# Pairing a minibinder with a strand of 3-hydroxybutyrate dehydrogenase

This site on bacterial 3-hydroxybutyrate dehydrogenase posed a double chemical problem. A strand offered backbone groups for hydrogen bonding, while beside it lay hydrophobic side chains bordered by charged ones. A 66-residue minibinder met this surface mainly with a strand and a helix. All structures and binding effects here were computed, so however plausible, they remain unmeasured predictions.

Target: MVSDKVVLITGAASGIGYEIGVDFLREGAKVAFIDINENRLNKALEVINDYDCIGLQCDVSKEDELKIAIDKTIEQYGKIDVLINNAGLQHVASVEDFPADKFEEMIQVMLVAPFVASKYVLPTMKKEGWGRIINISSIWESCL

Starting binder: MPLRIDTFNYRLVFDAKLPGGRDARLHVTITLIIITVEDDPDKAKASAERFIDFIERTIARYLASQ

Predicted starting complex, target first:
Amino acid sequence: MVSDKVVLITGAASGIGYEIGVDFLREGAKVAFIDINENRLNKALEVINDYDCIGLQCDVSKEDELKIAIDKTIEQYGKIDVLINNAGLQHVASVEDFPADKFEEMIQVMLVAPFVASKYVLPTMKKEGWGRIINISSIWESCL
Amino acid sequence: MPLRIDTFNYRLVFDAKLPGGRDARLHVTITLIIITVEDDPDKAKASAERFIDFIERTIARYLASQ
């Protein structure tokens, strides 16, 4: 199903993003693991060094860094077939105490970055006649 | 050109410790929005559904292991 597909995943040094990336590798895909935390990314990729993958440090809220990561993936593998926008931020506060700059950062990472990444990969997907863009978002609530 | 868009919601509940050691029940809603580019419309639905199933199984497995 996904053998020889090229996958780019954001927020991929840990958690759901990392596990999706590993499952793609197990199915014969090539994966670019993108994360802002270079140390965590390098540590995660040591475990899977036998697979065809790369790690790229990137702050997805910065369009120039995101563009570079996408360009490097295409340079390495010739295409991007699957884009997984998984990078996210959590901040827990009441509305009246929620910092406006933190909210803006969440919008940049969770909404703007997926749009920017999609903008860069869609032309390639349309040329190939095949593509998947997955936007993953999560909402965490506590019941006390 | 119209794109195929599929939305999937995944809801889990598990127990956690909050700062200060208090117990809490956490509800997690995960939303997947999958945009499918497929030039063969006869394949698009089945292909998208298999792809969704693959992603969902990975997420479910990860969350169950927490």

Each step made replacements in the parent, the best binder up to that point.

## The binder's strand and helix

Step 1 made p.Ala24Val, where the binder's strand grazed target Leu144. The predicted effect on binding was neutral. Valine rested more fully against Leu144, but this peripheral contact apparently added little, and it was not kept.

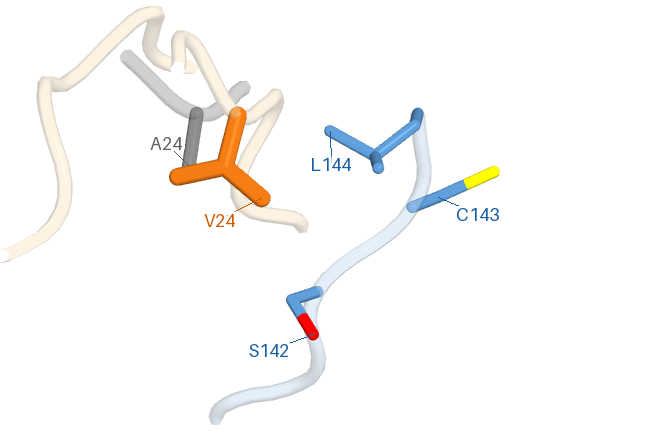
The p.Ala24Val site near target Ser142, Cys143 and Leu144, with the old side chain gray, the new one orange and target residues blue. Each close-up shows one of several predicted models, with close polar atoms joined by dashes; only those that persist from model to model count as bonds in the text.

Step 2 combined p.Ile34Thr and p.Ile55Lys. The strand's Ile34 had lain against target Ile134, and the helix's Ile55 against target Phe24. With both applied, predicted binding went down. The variant could not be placed reliably. Either replacement may have hurt by bringing a polar group to a hydrophobic contact.

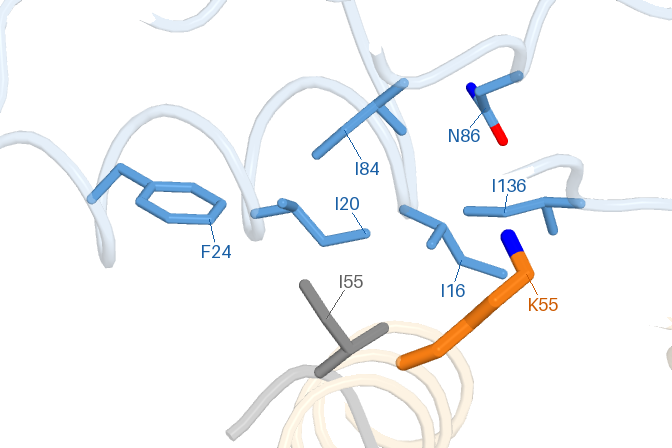
The p.Ile55Lys site, with the variant overlaid on the parent's pose, near target Ile16, Ile20, Phe24 and Ile136.

Step 3 paired p.His27Tyr with p.Arg61Tyr. Binder His27 had shared a backbone hydrogen bond with target Glu141, while the helix's Arg61 formed a salt bridge to target Asp23, close to the like-charged target Arg26. The pair was predicted to reduce affinity. No dependable pose emerged. Tyrosine cannot form that salt bridge, a possible cause, though neither replacement was tested alone.

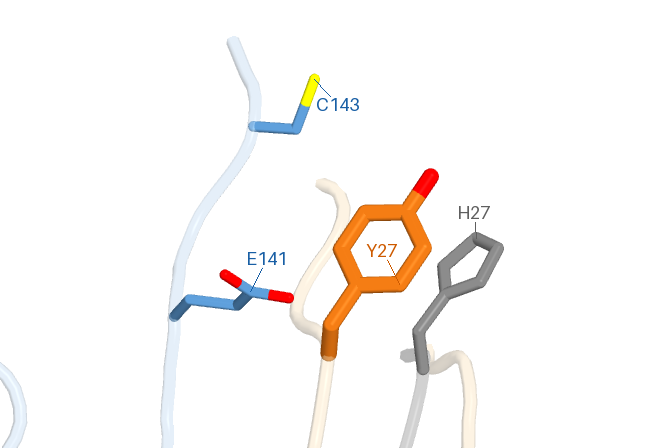
The p.His27Tyr site beside target Glu141 and Cys143.

Step 4 introduced p.Thr29Leu and p.Phe51Val. Binder Thr29 had paired its backbone with target Ile139. The helix's Phe51 had occupied a pocket formed by target Val2, Phe24, Val82, Arg132 and Ile134. Against the parent, the variant lost on predicted affinity. Its position was uncertain. Valine may have underfilled the pocket, although the strand replacement could also have contributed.

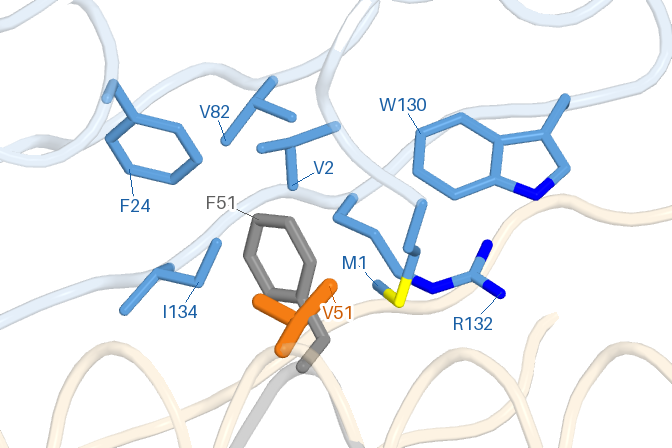
The p.Phe51Val site among target Val2, Phe24, Val82, Arg132 and Ile134.

Step 5 joined p.Arg25Ile and p.Glu38Trp. Binder Arg25 had made a backbone hydrogen bond with target Cys143, and the loop residue Glu38 a salt bridge with target Arg132. This binder underperformed the parent in the model. Its contacts could not be established, but removing an acidic partner for Arg132 was one plausible cost.

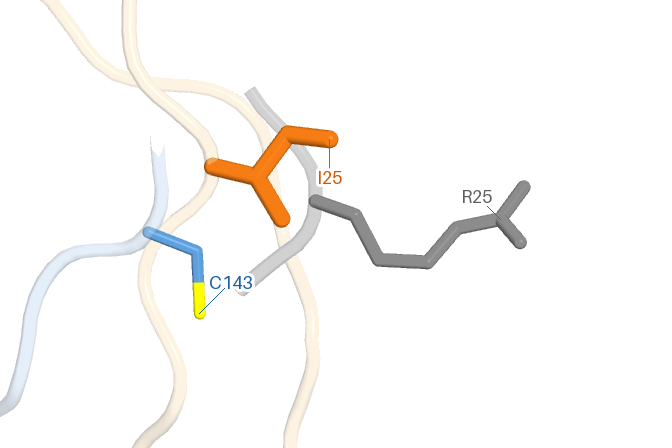
The p.Arg25Ile site beside target Cys143.

## The pocket around binder position 51

Step 6 made p.Phe51Arg alone, replacing the ring that lay against target Val2, Phe24 and Val82. The variant was predicted to engage the target less strongly than the parent. No trustworthy pose was found. A positive charge probably suited neither the hydrophobic lining nor neighboring target Arg132.

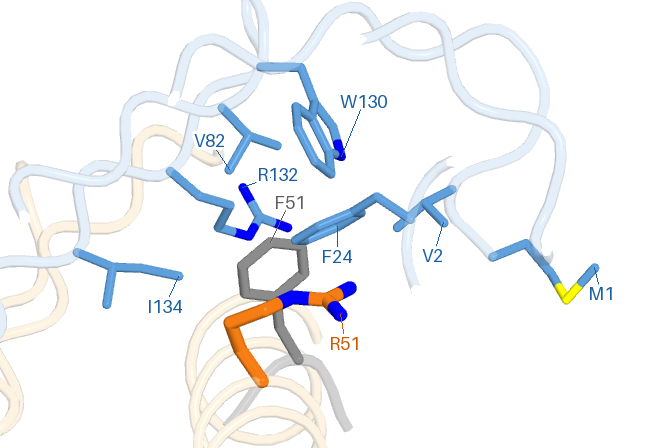
The p.Phe51Arg site among target Val2, Phe24, Val82 and Arg132.

Step 7 tried p.Phe51His at the same pocket-filling residue. The computed effect was unfavorable. The pose was again unresolved. Histidine is aromatic but smaller and more polar than phenylalanine, which suggested that aromaticity alone was insufficient.

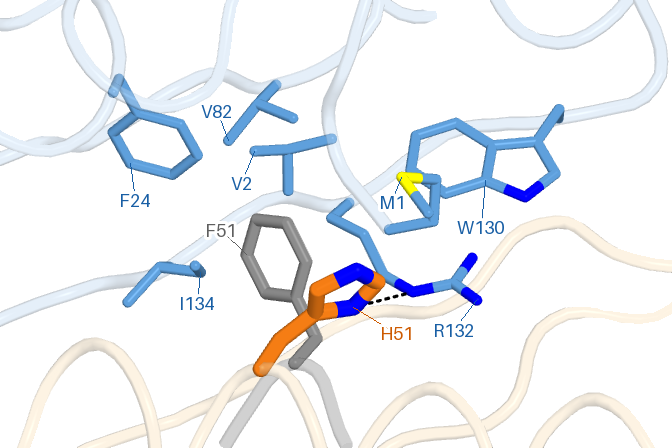
The p.Phe51His site among target Val2, Phe24, Val82 and Trp130.

## The paired strands and the adjoining pocket

Step 8 made p.Leu32Tyr, where the binder's strand leaned on target Ile136. Predicted binding stayed flat. Tyrosine kept that contact, suggesting room for a larger side chain. Elsewhere, binder Arg11 gained a salt bridge to target Glu141, and binder Ile55 moved from target Phe24 to Ile134. The parent was retained.

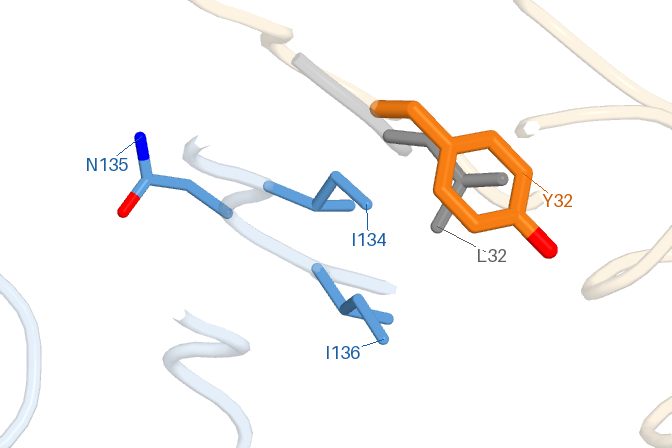
The p.Leu32Tyr site beside target Ile134, Asn135 and Ile136.

Step 9 combined p.Ile30Thr and p.Thr31Asn. Binder Ile30 had brushed target Ile16 and Ile136 through Ser138, while binder Thr31 paired its backbone with target Ser137. Together they were predicted to reduce affinity. The model settled on no clear pose. Threonine is less hydrophobic than isoleucine, and asparagine favors strands less than threonine, so either could have been responsible.

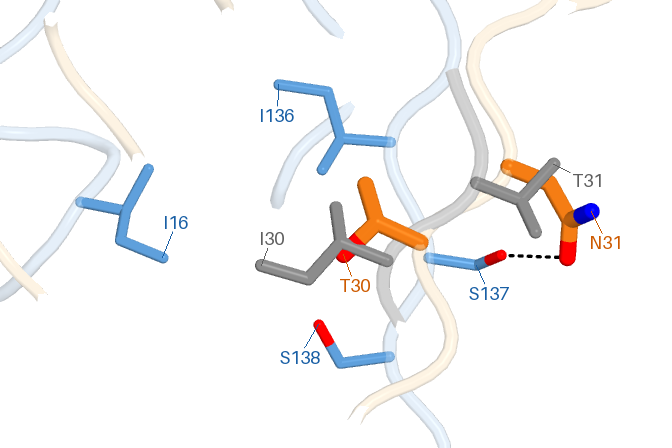
The p.Ile30Thr and p.Thr31Asn sites near target Ile16, Ile136, Ser137 and Ser138.

Step 10 paired p.Val28Ile, at a strand contact with target Trp140, with p.Phe51Asp in the pocket beside target Phe24. The variant lost to the parent on modelled affinity. Its placement remained doubtful. Burying a short, charged aspartate seemed the likelier cause, consistent with steps 6 and 7, but that effect was not isolated.

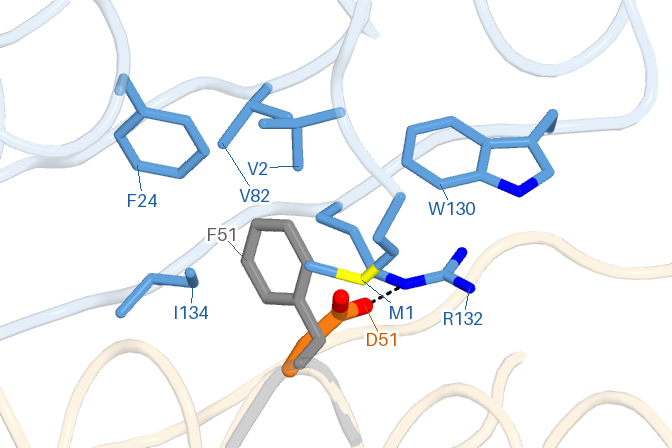
The p.Phe51Asp site among target Val2, Phe24, Val82 and Arg132.

## The rim of the interface

Step 11 made p.Ala48Lys, at a helix position only lightly touching target Arg132. In the model, this binder performed like the parent. Lysine also stayed at the margin, perhaps keeping its charge in solvent. New contacts from binder Glu38 to target Trp130 and from binder Phe51 to target Met1 brought no evident benefit.

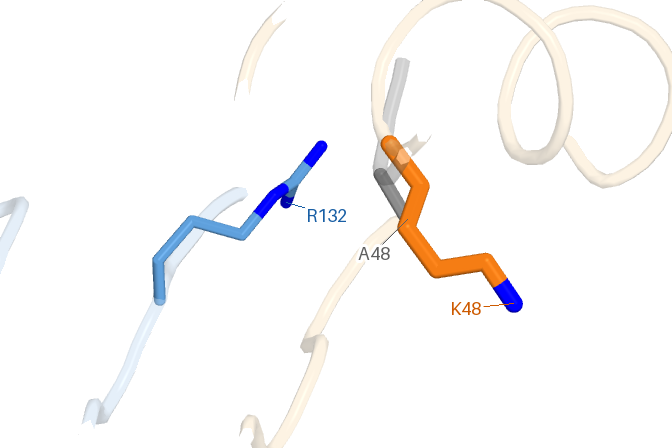
The p.Ala48Lys site beside target Arg132.

Step 12 made p.Arg11Lys on the binder's first strand, which had skimmed target Glu141. The variant was predicted to engage the target about as strongly as the parent. Lysine made no persistent contact, suggesting that the arginine had contributed little.

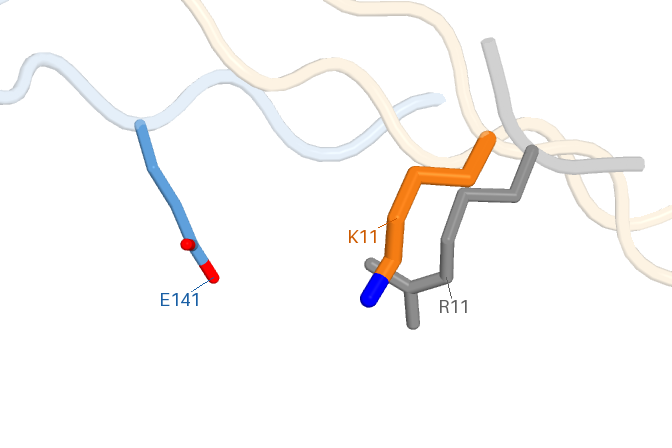
The p.Arg11Lys site near target Glu141.

Step 13 combined p.Arg22Gln in the strand and p.Ala48Gly in the helix, whose original residues had grazed target Leu144 and Arg132, respectively. There was essentially no predicted effect. Both contacts remained faint, which probably explained the tolerance.

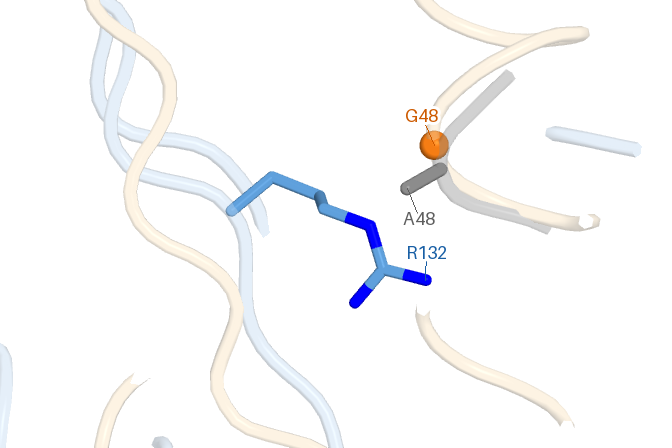
The p.Ala48Gly site beside target Arg132.

Step 14 made p.Asp23Asn, at another binder strand position just within reach of target Leu144. Computed binding stayed level. Asparagine touched Leu144 just as lightly, so the charge seemed unimportant. The starting binder remained the parent.

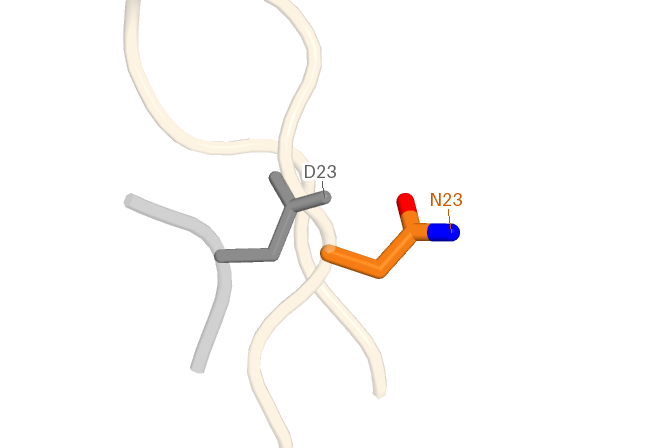
The p.Asp23Asn site, with the parent overlaid on the variant's pose and no target residue near enough to draw.

## The pocket and the strand near target Arg132

Step 15 introduced p.Ile35Leu and p.Phe51Tyr. Binder Ile35 had met target Ile133 through both backbone and side chain, while binder Phe51 filled the pocket. The pair was predicted to enhance affinity, and the variant became the parent.

Leu35 kept only the backbone bond. Tyr51 stayed against target Val2 and Phe24, traded its other pocket contacts for target Trp130, and hydrogen-bonded to the backbone of target Met1. Binder Arg11, Ile34 and Arg50 gained contacts with target Glu141, Arg132 and Met1, respectively, while binder Thr58 lost its packing against target Asp23. Tyrosine plausibly helped by keeping a large ring while finding a partner for its hydroxyl, but neither replacement could be credited alone.

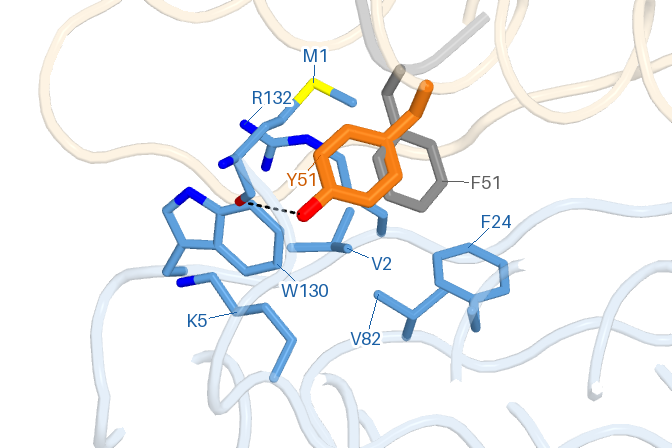
The p.Phe51Tyr site among target Met1, Val2, Phe24 and Trp130.

Step 16 combined p.Glu38Gln and p.Tyr51Ala. In the new parent, Glu38 had hydrogen-bonded to target Trp130 and formed a salt bridge with target Arg132, while Tyr51 contacted target Met1, Val2, Phe24 and Trp130. The variant lost heavily on predicted affinity and was discarded. It had no credible pose. Emptying the pocket and neutralizing the acid may both have mattered.

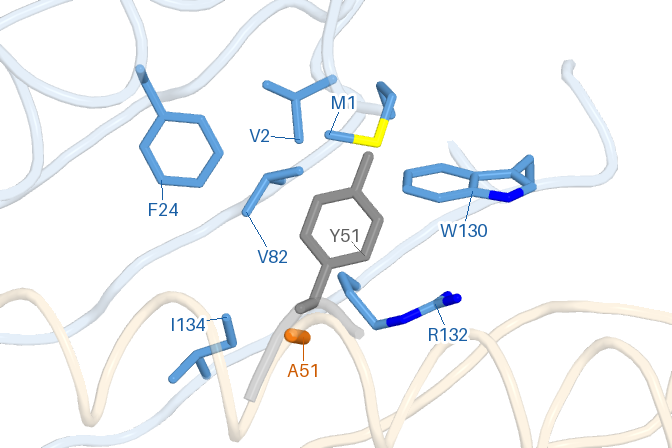
The p.Tyr51Ala site among target Met1, Val2, Phe24 and Trp130.

Step 17 made p.Ile34Leu, where the binder's strand lay against target Arg132 and Ile134. This binder far outperformed the parent in the model and was kept.

Leu34 retained only the Arg132 contact, and the pose shifted. The strand pairing slid by two residues, so binder Ile33 now paired with target Ile133, and binder Leu35 with target Gly131. Binder Leu3 gained target Lys126 and Gly129, and binder Ala24 reached target Trp140. Binder Arg11 lost its salt bridge, while binder Arg25 and Leu26 left target Cys143 and Ser142. Leucine branches farther from the backbone than isoleucine or threonine and may have favored this alignment, though its own contacts did not explain so large a gain.

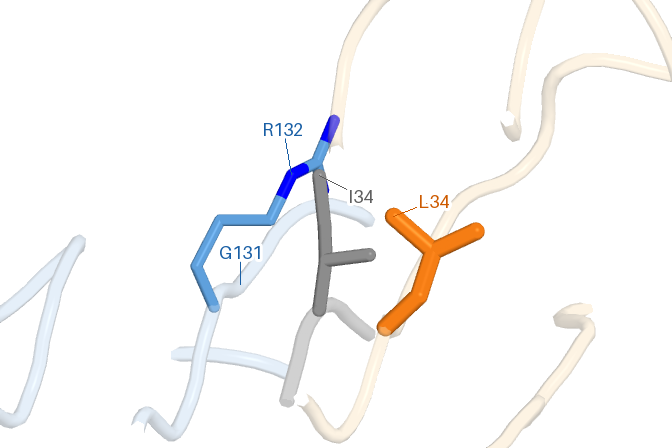
The p.Ile34Leu site, with the parent overlaid on the variant's pose, beside target Gly131 and Arg132.

## The whole interface

The best design carried p.Ile34Leu, p.Ile35Leu and p.Phe51Tyr. Its interface was modelled with confidence, and its predicted binding was far better than the starting binder's.

Final binder: MPLRIDTFNYRLVFDAKLPGGRDARLHVTITLILLTVEDDPDKAKASAERYIDFIERTIARYLASQ

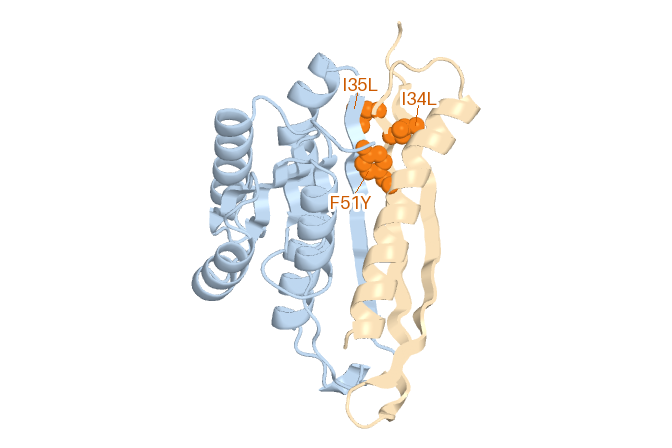
The final complex, with the target pale blue, the binder pale orange and side chains that differ from the start as orange spheres.

The predictions favored a binder strand paired through its backbone with target Gly131 to Glu141. Hydrophobic side chains suited binder positions 32 to 35, with Leu32 against target Ile134, Leu34 against target Arg132 and Leu35 against target Leu122 and Met125.

On the helix, they favored a large, uncharged ring at position 51: phenylalanine or, alongside Leu35, tyrosine. Binder Phe54, Ile55, Ile59 and Tyr62 covered the patch around target Ile16, Ile20 and Phe24, while binder Arg61 bridged to target Glu19 and Asp23, although these roles were not tested singly. Rim positions tolerated change in the starting pose but offered no gain.

The clearest thing to avoid was arginine or histidine at position 51. With less certainty, because they came in pairs, the predictions also disfavored small residues there, polar replacements at hydrophobic contacts and the removal of salt-bridging charges.